# Fitting a minibinder to a DUF3168 protein

How can a binder cover hydrophobic side chains that lie among acidic ones, when burying a charge without a partner is costly? This site on a DUF3168 domain-containing protein from unclassified Rathayibacter poses that problem across strands, helices and loops. All structures and outcomes here are computed, and none is measured.

Target sequence: MIDVDALMFQLLDGAIEGLTILDEVDAASADPFALPYGVYSVDGDGQQSNGPAYSLVLDVQIFASTKTEARGFAHRLYDHVHTWEIPGLGVIEDLAAGVDIVTDIRLPSRVAAPLIPDNDLAQYSSSFGLLVSSL

Starting 77-residue minibinder: SNYKRVRQLSAESEDGRYSIIIDIYVSEEPSPASRRANVEITFNYEGKTYEWWLIVRREKASIVAEKFLEALKKYAQ

Modelled complex:
Amino acid sequence: MIDVDALMFQLLDGAIEGLTILDEVDAASADPFALPYGVYSVDGDGQQSNGPAYSLVLDVQIFASTKTEARGFAHRLYDHVHTWEIPGLGVIEDLAAGVDIVTDIRLPSRVAAPLIPDNDLAQYSSSFGLLVSSL
Amino acid sequence: SNYKRVRQLSAESEDGRYSIIIDIYVSEEPSPASRRANVEITFNYEGKTYEWWLIVRREKASIVAEKFLEALKKYAQ
Repeated sequence: MIDVDALMFQLLDGAIEGLTILDEVDAASADPFALPYGVYSVDGDGQQSNGPAYSLVLDVQIFASTKTEARGFAHRLYDHVHTWEIPGLGVIEDLAAGVDIVTDIRLPSRVAAPLIPDNDLAQYSSSFGLLVSSL
Repeated sequence: SNYKRVRQLSAESEDGRYSIIIDIYVSEEPSPASRRANVEITFNYEGKTYEWWLIVRREKASIVAEKFLEALKKYAQ
């Protein structure tokens, strides 16, 4: 059994200097204007077998006070997530688990506000497919 | 698209100083692996309208929306 929530938190927490990353429940309890921050959600269909591998989707939303800042964080996050498939870098030994493959589902993209084109809350969205396994 | 709104939460101040709408959309995709929902927030405050959304696990969507509603009400106080 892989604790996918713990794995994602440990791989994301503190990975991007100046960016707090929260899960969906913690983000909902925080001040939504304490910018910048990221919100992640991990979703999967559980174990694909009684084997060690899991197929997951990681969604990340980046919020910042400017488009330039949000884009910068979103690109650093993208680069960080792609390091996980490098041998040794996507592994959390205390969880006996790691990331094997990273695929892009949604490249870092600015979220357009359909009712407000100019506000003090800029958002970028990214999504990744992950293959994770136990060690 | 295959998304439907399954819930809406709202609040507004009696004096019109803020209003909040939170919509939950879920996928109608036939895939049994699709467990994601969108929580979309519209927040009017101090003459500005803010809009953003989160992708969350479907089973968490109502709790997330309820917590955001309370957090925004507190922020606007």

Each step edits the parent, the best binder so far.

## Step 1

What does p.Ile55Glu do to a strand 4 isoleucine that rests against target Asp59?

Result: It is predicted to weaken binding greatly, and no reliable pose emerges. The new carboxylate probably repels the aspartate. The starting design remains the parent.

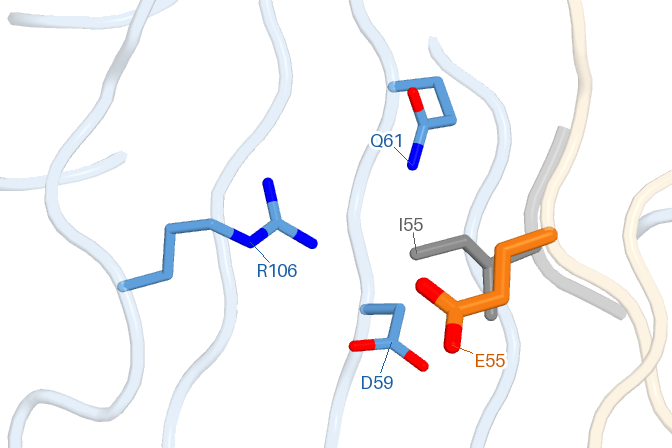
The p.Ile55Glu edit, old side chain gray and new orange, with target Asp59, Gln61 and Arg106 in blue. Dashes in these pictures mark polar contacts in a single prediction; the discussion ignores those that don't recur across predictions.

## Step 2

Binder Phe43, in strand 3, contacts target Phe33. How does p.Phe43Ile fare?

Result: The calculation strongly disfavors it and cannot place the binder confidently. A branched aliphatic side chain may be a poor substitute for ring-against-ring packing.

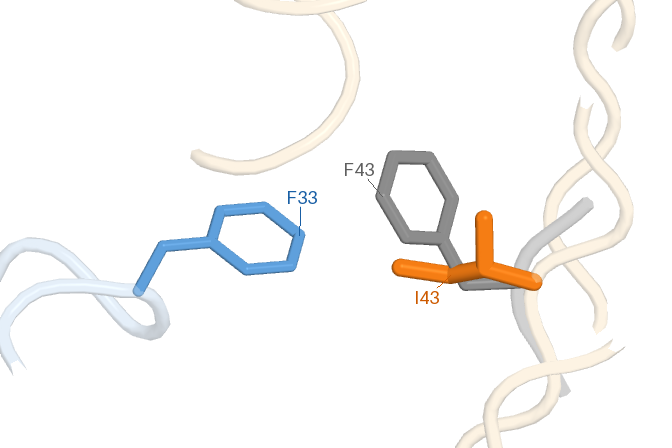
The p.Phe43Ile edit with target Phe33.

## Step 3

What if p.Phe43Leu replaces the same ring beside target Phe33?

Result: This is a far poorer predicted binder, with uncertain placement. Two differently branched replacements fare alike, suggesting that the ring's reach or flat face matters.

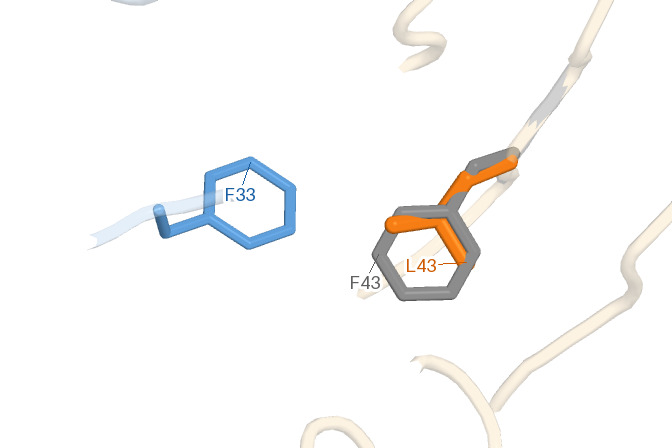
The p.Phe43Leu edit with target Phe33.

## Step 4

Binder Arg57, in strand 4, forms salt bridges with target Asp5 and Glu24. What follows from p.Arg57Leu?

Result: The variant underperforms badly in silico and has no dependable pose. Leucine cannot pair with either acid, which likely explains the loss.

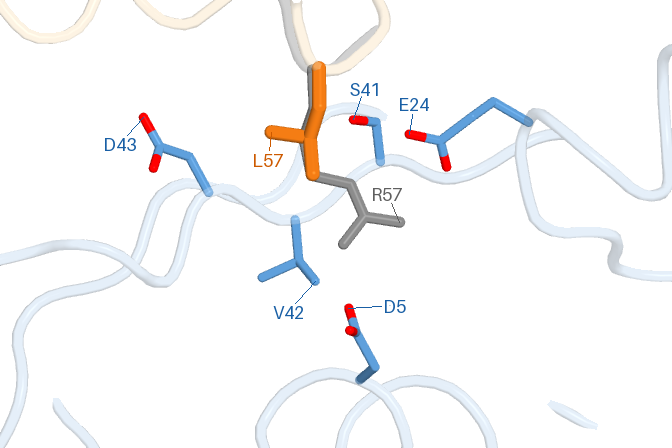
The p.Arg57Leu edit with target Asp5, Glu24 and Asp43.

## Step 5

How does p.Leu72Trp affect a helix residue that lies against target Pro32?

Result: It is computed to be highly unfavorable, leaving the complex unresolved. The bulky indole may not fit the space leucine occupies.

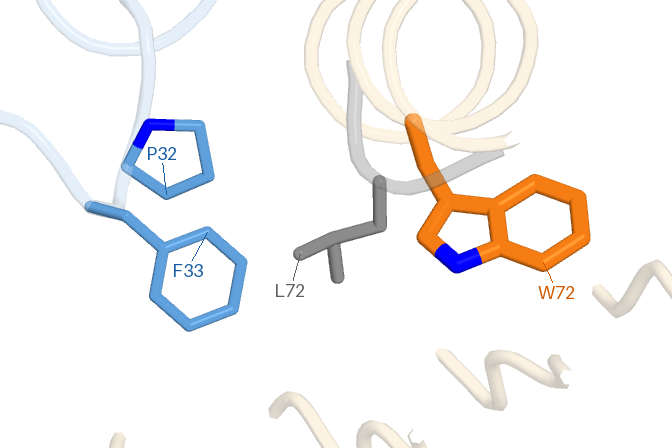
The p.Leu72Trp edit with target Pro32 and Phe33.

## Step 6

What happens when p.Arg57Tyr replaces the arginine paired with target Asp5 and Glu24?

Result: Predicted binding weakens sharply, and no trustworthy arrangement appears. Tyrosine can donate a hydrogen bond, but that presumably cannot replace a positive charge.

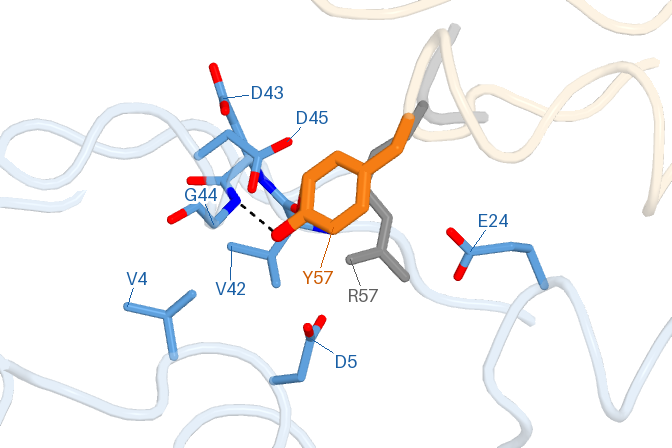
The p.Arg57Tyr edit with target Asp5, Glu24, Asp43 and Asp45.

## Step 7

Binder Glu51, in strand 4, meets target Pro114 and Leu115. What does p.Glu51Ile bring?

Result: It is predicted to strengthen binding greatly, and the variant becomes the parent. Ile51 only grazes target Pro114, so its own contacts do not explain the gain. Elsewhere, binder Pro32 meets target Asp45, binder Arg36 reaches target Val57, and binder Arg57 adds a backbone hydrogen bond with target Glu24. Isoleucine may steady the strand while removing a negative charge near an acidic target.

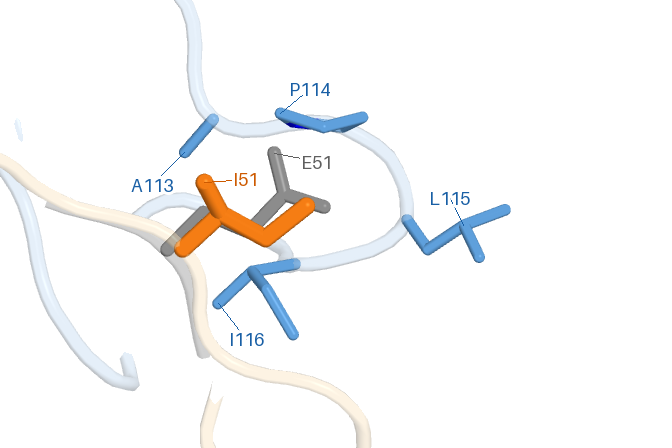
The p.Glu51Ile edit with target Pro114, Leu115 and Ile116.

## Step 8

Binder Arg57 now bridges target Asp5 and Glu24, makes backbone hydrogen bonds with Glu24 and Ser41, and touches Val42 and Asp43. How does p.Arg57Met compare?

Result: It is strongly disfavored by the calculation. Met57 keeps the backbone bond with target Glu24 and the contact with Asp43, but neither salt bridge. Binder Lys60 pairs with target Glu24 instead, apparently without compensating. All three neutral replacements point to a need for charge here.

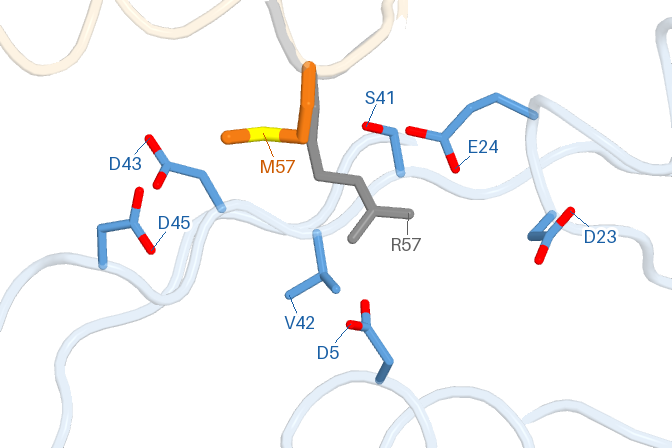
The p.Arg57Met edit with target Asp5, Glu24, Ser41 and Asp43.

## Step 9

Binder Glu59, in the helix, sits close to target Asp43. What is the effect of p.Glu59Lys?

Result: The variant outperforms the parent in silico, so Lys59 is carried forward alongside Ile51. The lysine has no lasting target contact, suggesting that the benefit is relief of repulsion between two acids. Binder Trp52 also gains contact with target Pro32 and a hydrogen bond to target Tyr37.

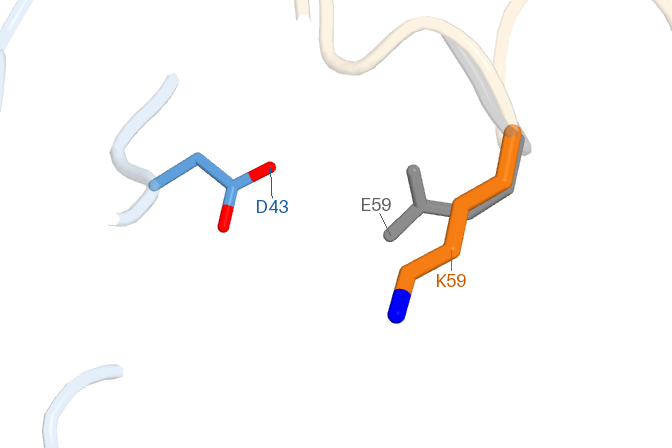
The p.Glu59Lys edit with target Asp43.

## Step 10

What does p.Leu54Gly do where strand 4 presses against target Val39 and Phe63?

Result: It yields a much poorer predicted binder. Gly54 merely brushes target Gln61, while binder Trp53 picks up target Glu24, Ala27 and Val39. Removing the side chain probably opens a hydrophobic gap and loosens the strand.

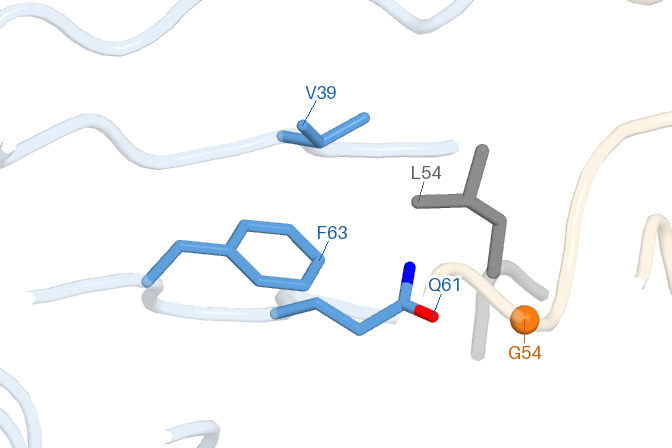
The p.Leu54Gly edit with target Val39, Gln61 and Phe63.

## Step 11

Binder Ala71, in the helix, touches target Pro32. How does p.Ala71Gly fare?

Result: Predicted binding is about the same, and the parent stays. Gly71 has no consistent target partner, while binder Val64 gains contact with target Ala28. The methyl group seems to contribute little.

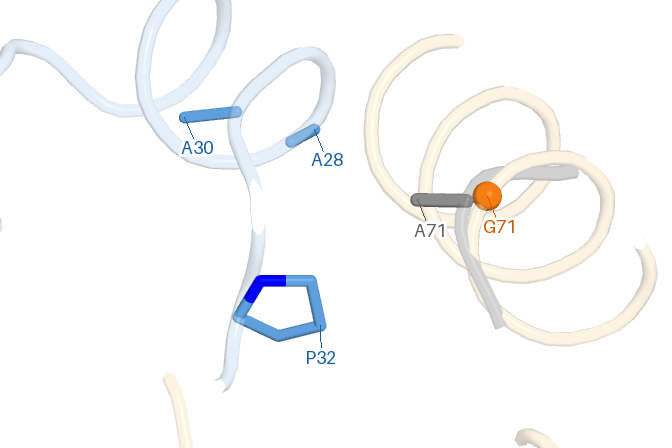
The p.Ala71Gly edit with target Ala28, Ala30 and Pro32.

## Step 12

What if p.Ala71Glu replaces that alanine beside target Pro32?

Result: The edit is computed to be roughly neutral and is not kept. Glu71 contacts target Ser29 instead. This position may be exposed enough for a carboxylate to stay hydrated.

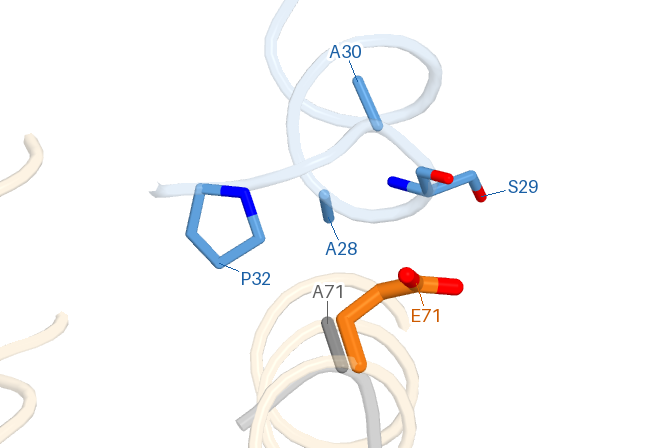
The p.Ala71Glu edit with target Ser29 and Pro32.

## Step 13

Binder Val64, in the helix, leans on target Glu24 and Val25. What comes of p.Val64Tyr?

Result: It is predicted to weaken binding. Tyr64 keeps target Glu24 but trades Val25 for Ala27 and Ala28, and binder loop contacts with target Gly44 and Asp45 are lost. The larger ring may shift how the binder sits.

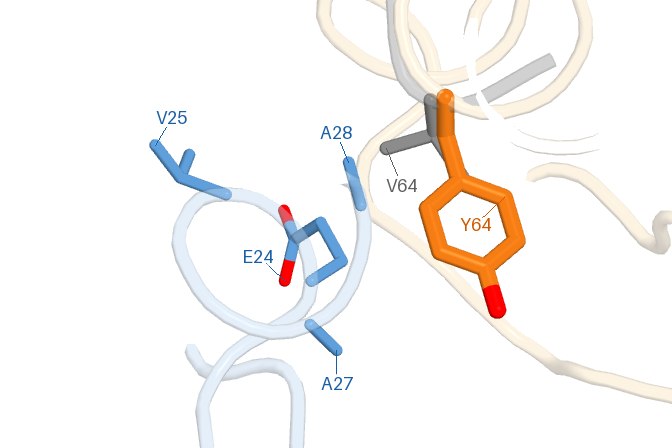
The p.Val64Tyr edit with target Glu24, Val25, Ala27 and Ala28.

## Step 14

Binder Trp52, in strand 4, contacts target Pro32, Phe33, Phe63 and Leu121 and hydrogen bonds to Tyr37. How does p.Trp52Phe compare?

Result: The variant underperforms in silico. Phe52 retains only target Phe63 and Leu121. The likely cost is a smaller ring that lacks the indole's hydrogen bond donor.

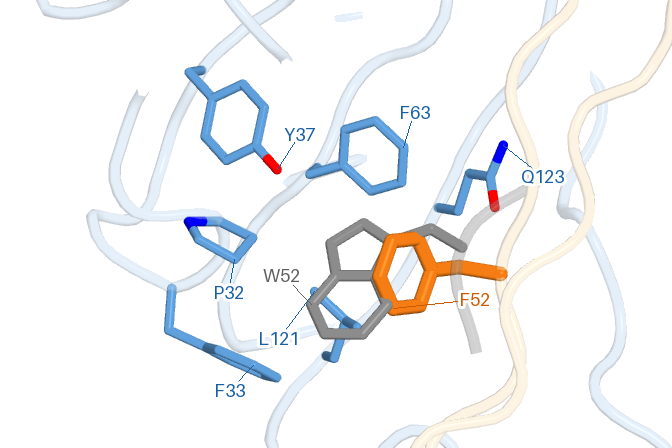
The p.Trp52Phe edit with target Phe33, Tyr37, Phe63 and Leu121.

## Step 15

The binder's own Pro32, in a loop, rests on target Asp45 and Val57. What does p.Pro32Arg do?

Result: The calculation disfavors it. Arg32 forms a salt bridge with target Asp45 but leaves target Val57, and binder Ser31 and Trp52 lose hydrogen bonds to target Asp45 and Tyr37, respectively. Proline's rigidity may be worth more than the new ion pair.

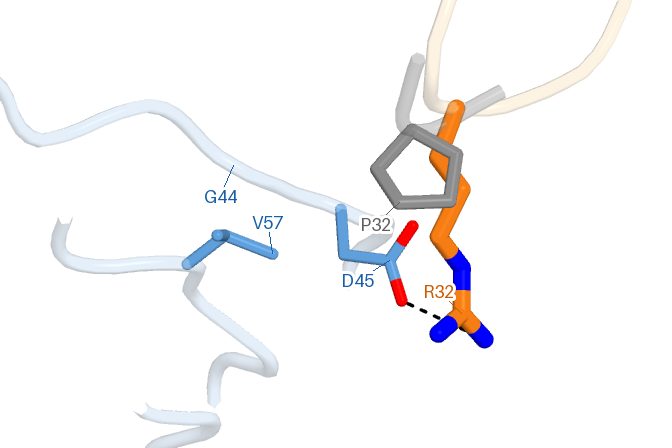
The p.Pro32Arg edit with target Gly44, Asp45 and Val57.

## Step 16

What happens when p.Trp52Asp replaces the indole among target Pro32, Phe33, Tyr37, Phe63 and Leu121?

Result: It is computed to be very unfavorable, with no credible bound pose. A short, charged side chain probably cannot fill this largely nonpolar pocket.

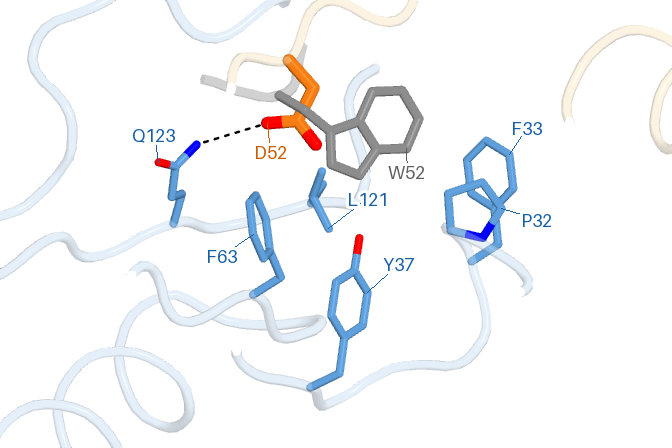
The p.Trp52Asp edit with target Phe33, Tyr37, Phe63 and Leu121.

## Step 17

How does p.Trp52Thr fare in the same pocket, where the indole bonds to target Tyr37?

Result: It gives a far poorer predicted binder whose position is uncertain. Threonine is neutral and suits strands, so the missing aromatic surface is the likely cause.

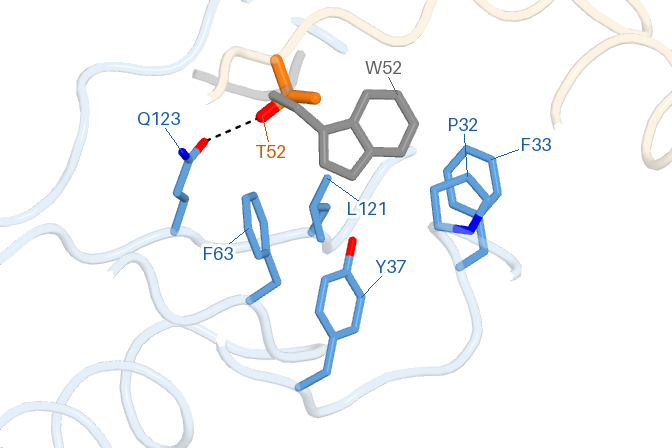
The p.Trp52Thr edit with target Phe33, Tyr37, Phe63 and Leu121.

## What does this target want?

The best design carries p.Glu51Ile and p.Glu59Lys. It is a far better predicted binder than the start, with a confidently modelled interface.

Final sequence: SNYKRVRQLSAESEDGRYSIIIDIYVSEEPSPASRRANVEITFNYEGKTYIWWLIVRRKKASIVAEKFLEALKKYAQ

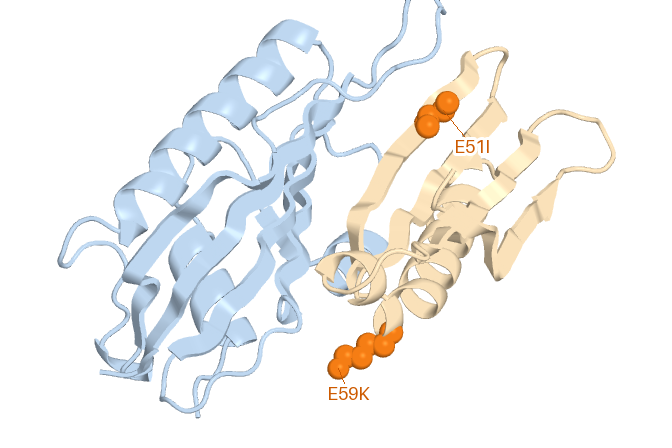
The final complex, target pale blue and binder pale orange, with the changed side chains Ile51 and Lys59 as orange spheres.

The predictions favor an interface built around binder strand 4. Trp52 supplies a large ring and a hydrogen bond, Leu54 covers target Val39 and Phe63, and Arg57 brings positive charge to target Asp5 and Glu24. They also favor aromatic Phe43 against target Phe33, moderate aliphatic side chains at binder helix positions 64 and 72, and proline at binder position 32. Binder position 71 tolerates both glycine and glutamate.

The calculations argue against glutamate at binder positions 51, 55 and 59, against shrinking the hydrophobic anchors, and against bulky rings at 64 and 72. Both predicted gains come from replacing a glutamate, and neither new side chain makes a firm target contact. Against this acidic surface, removing an ill-placed negative charge appears to help more than adding a salt bridge.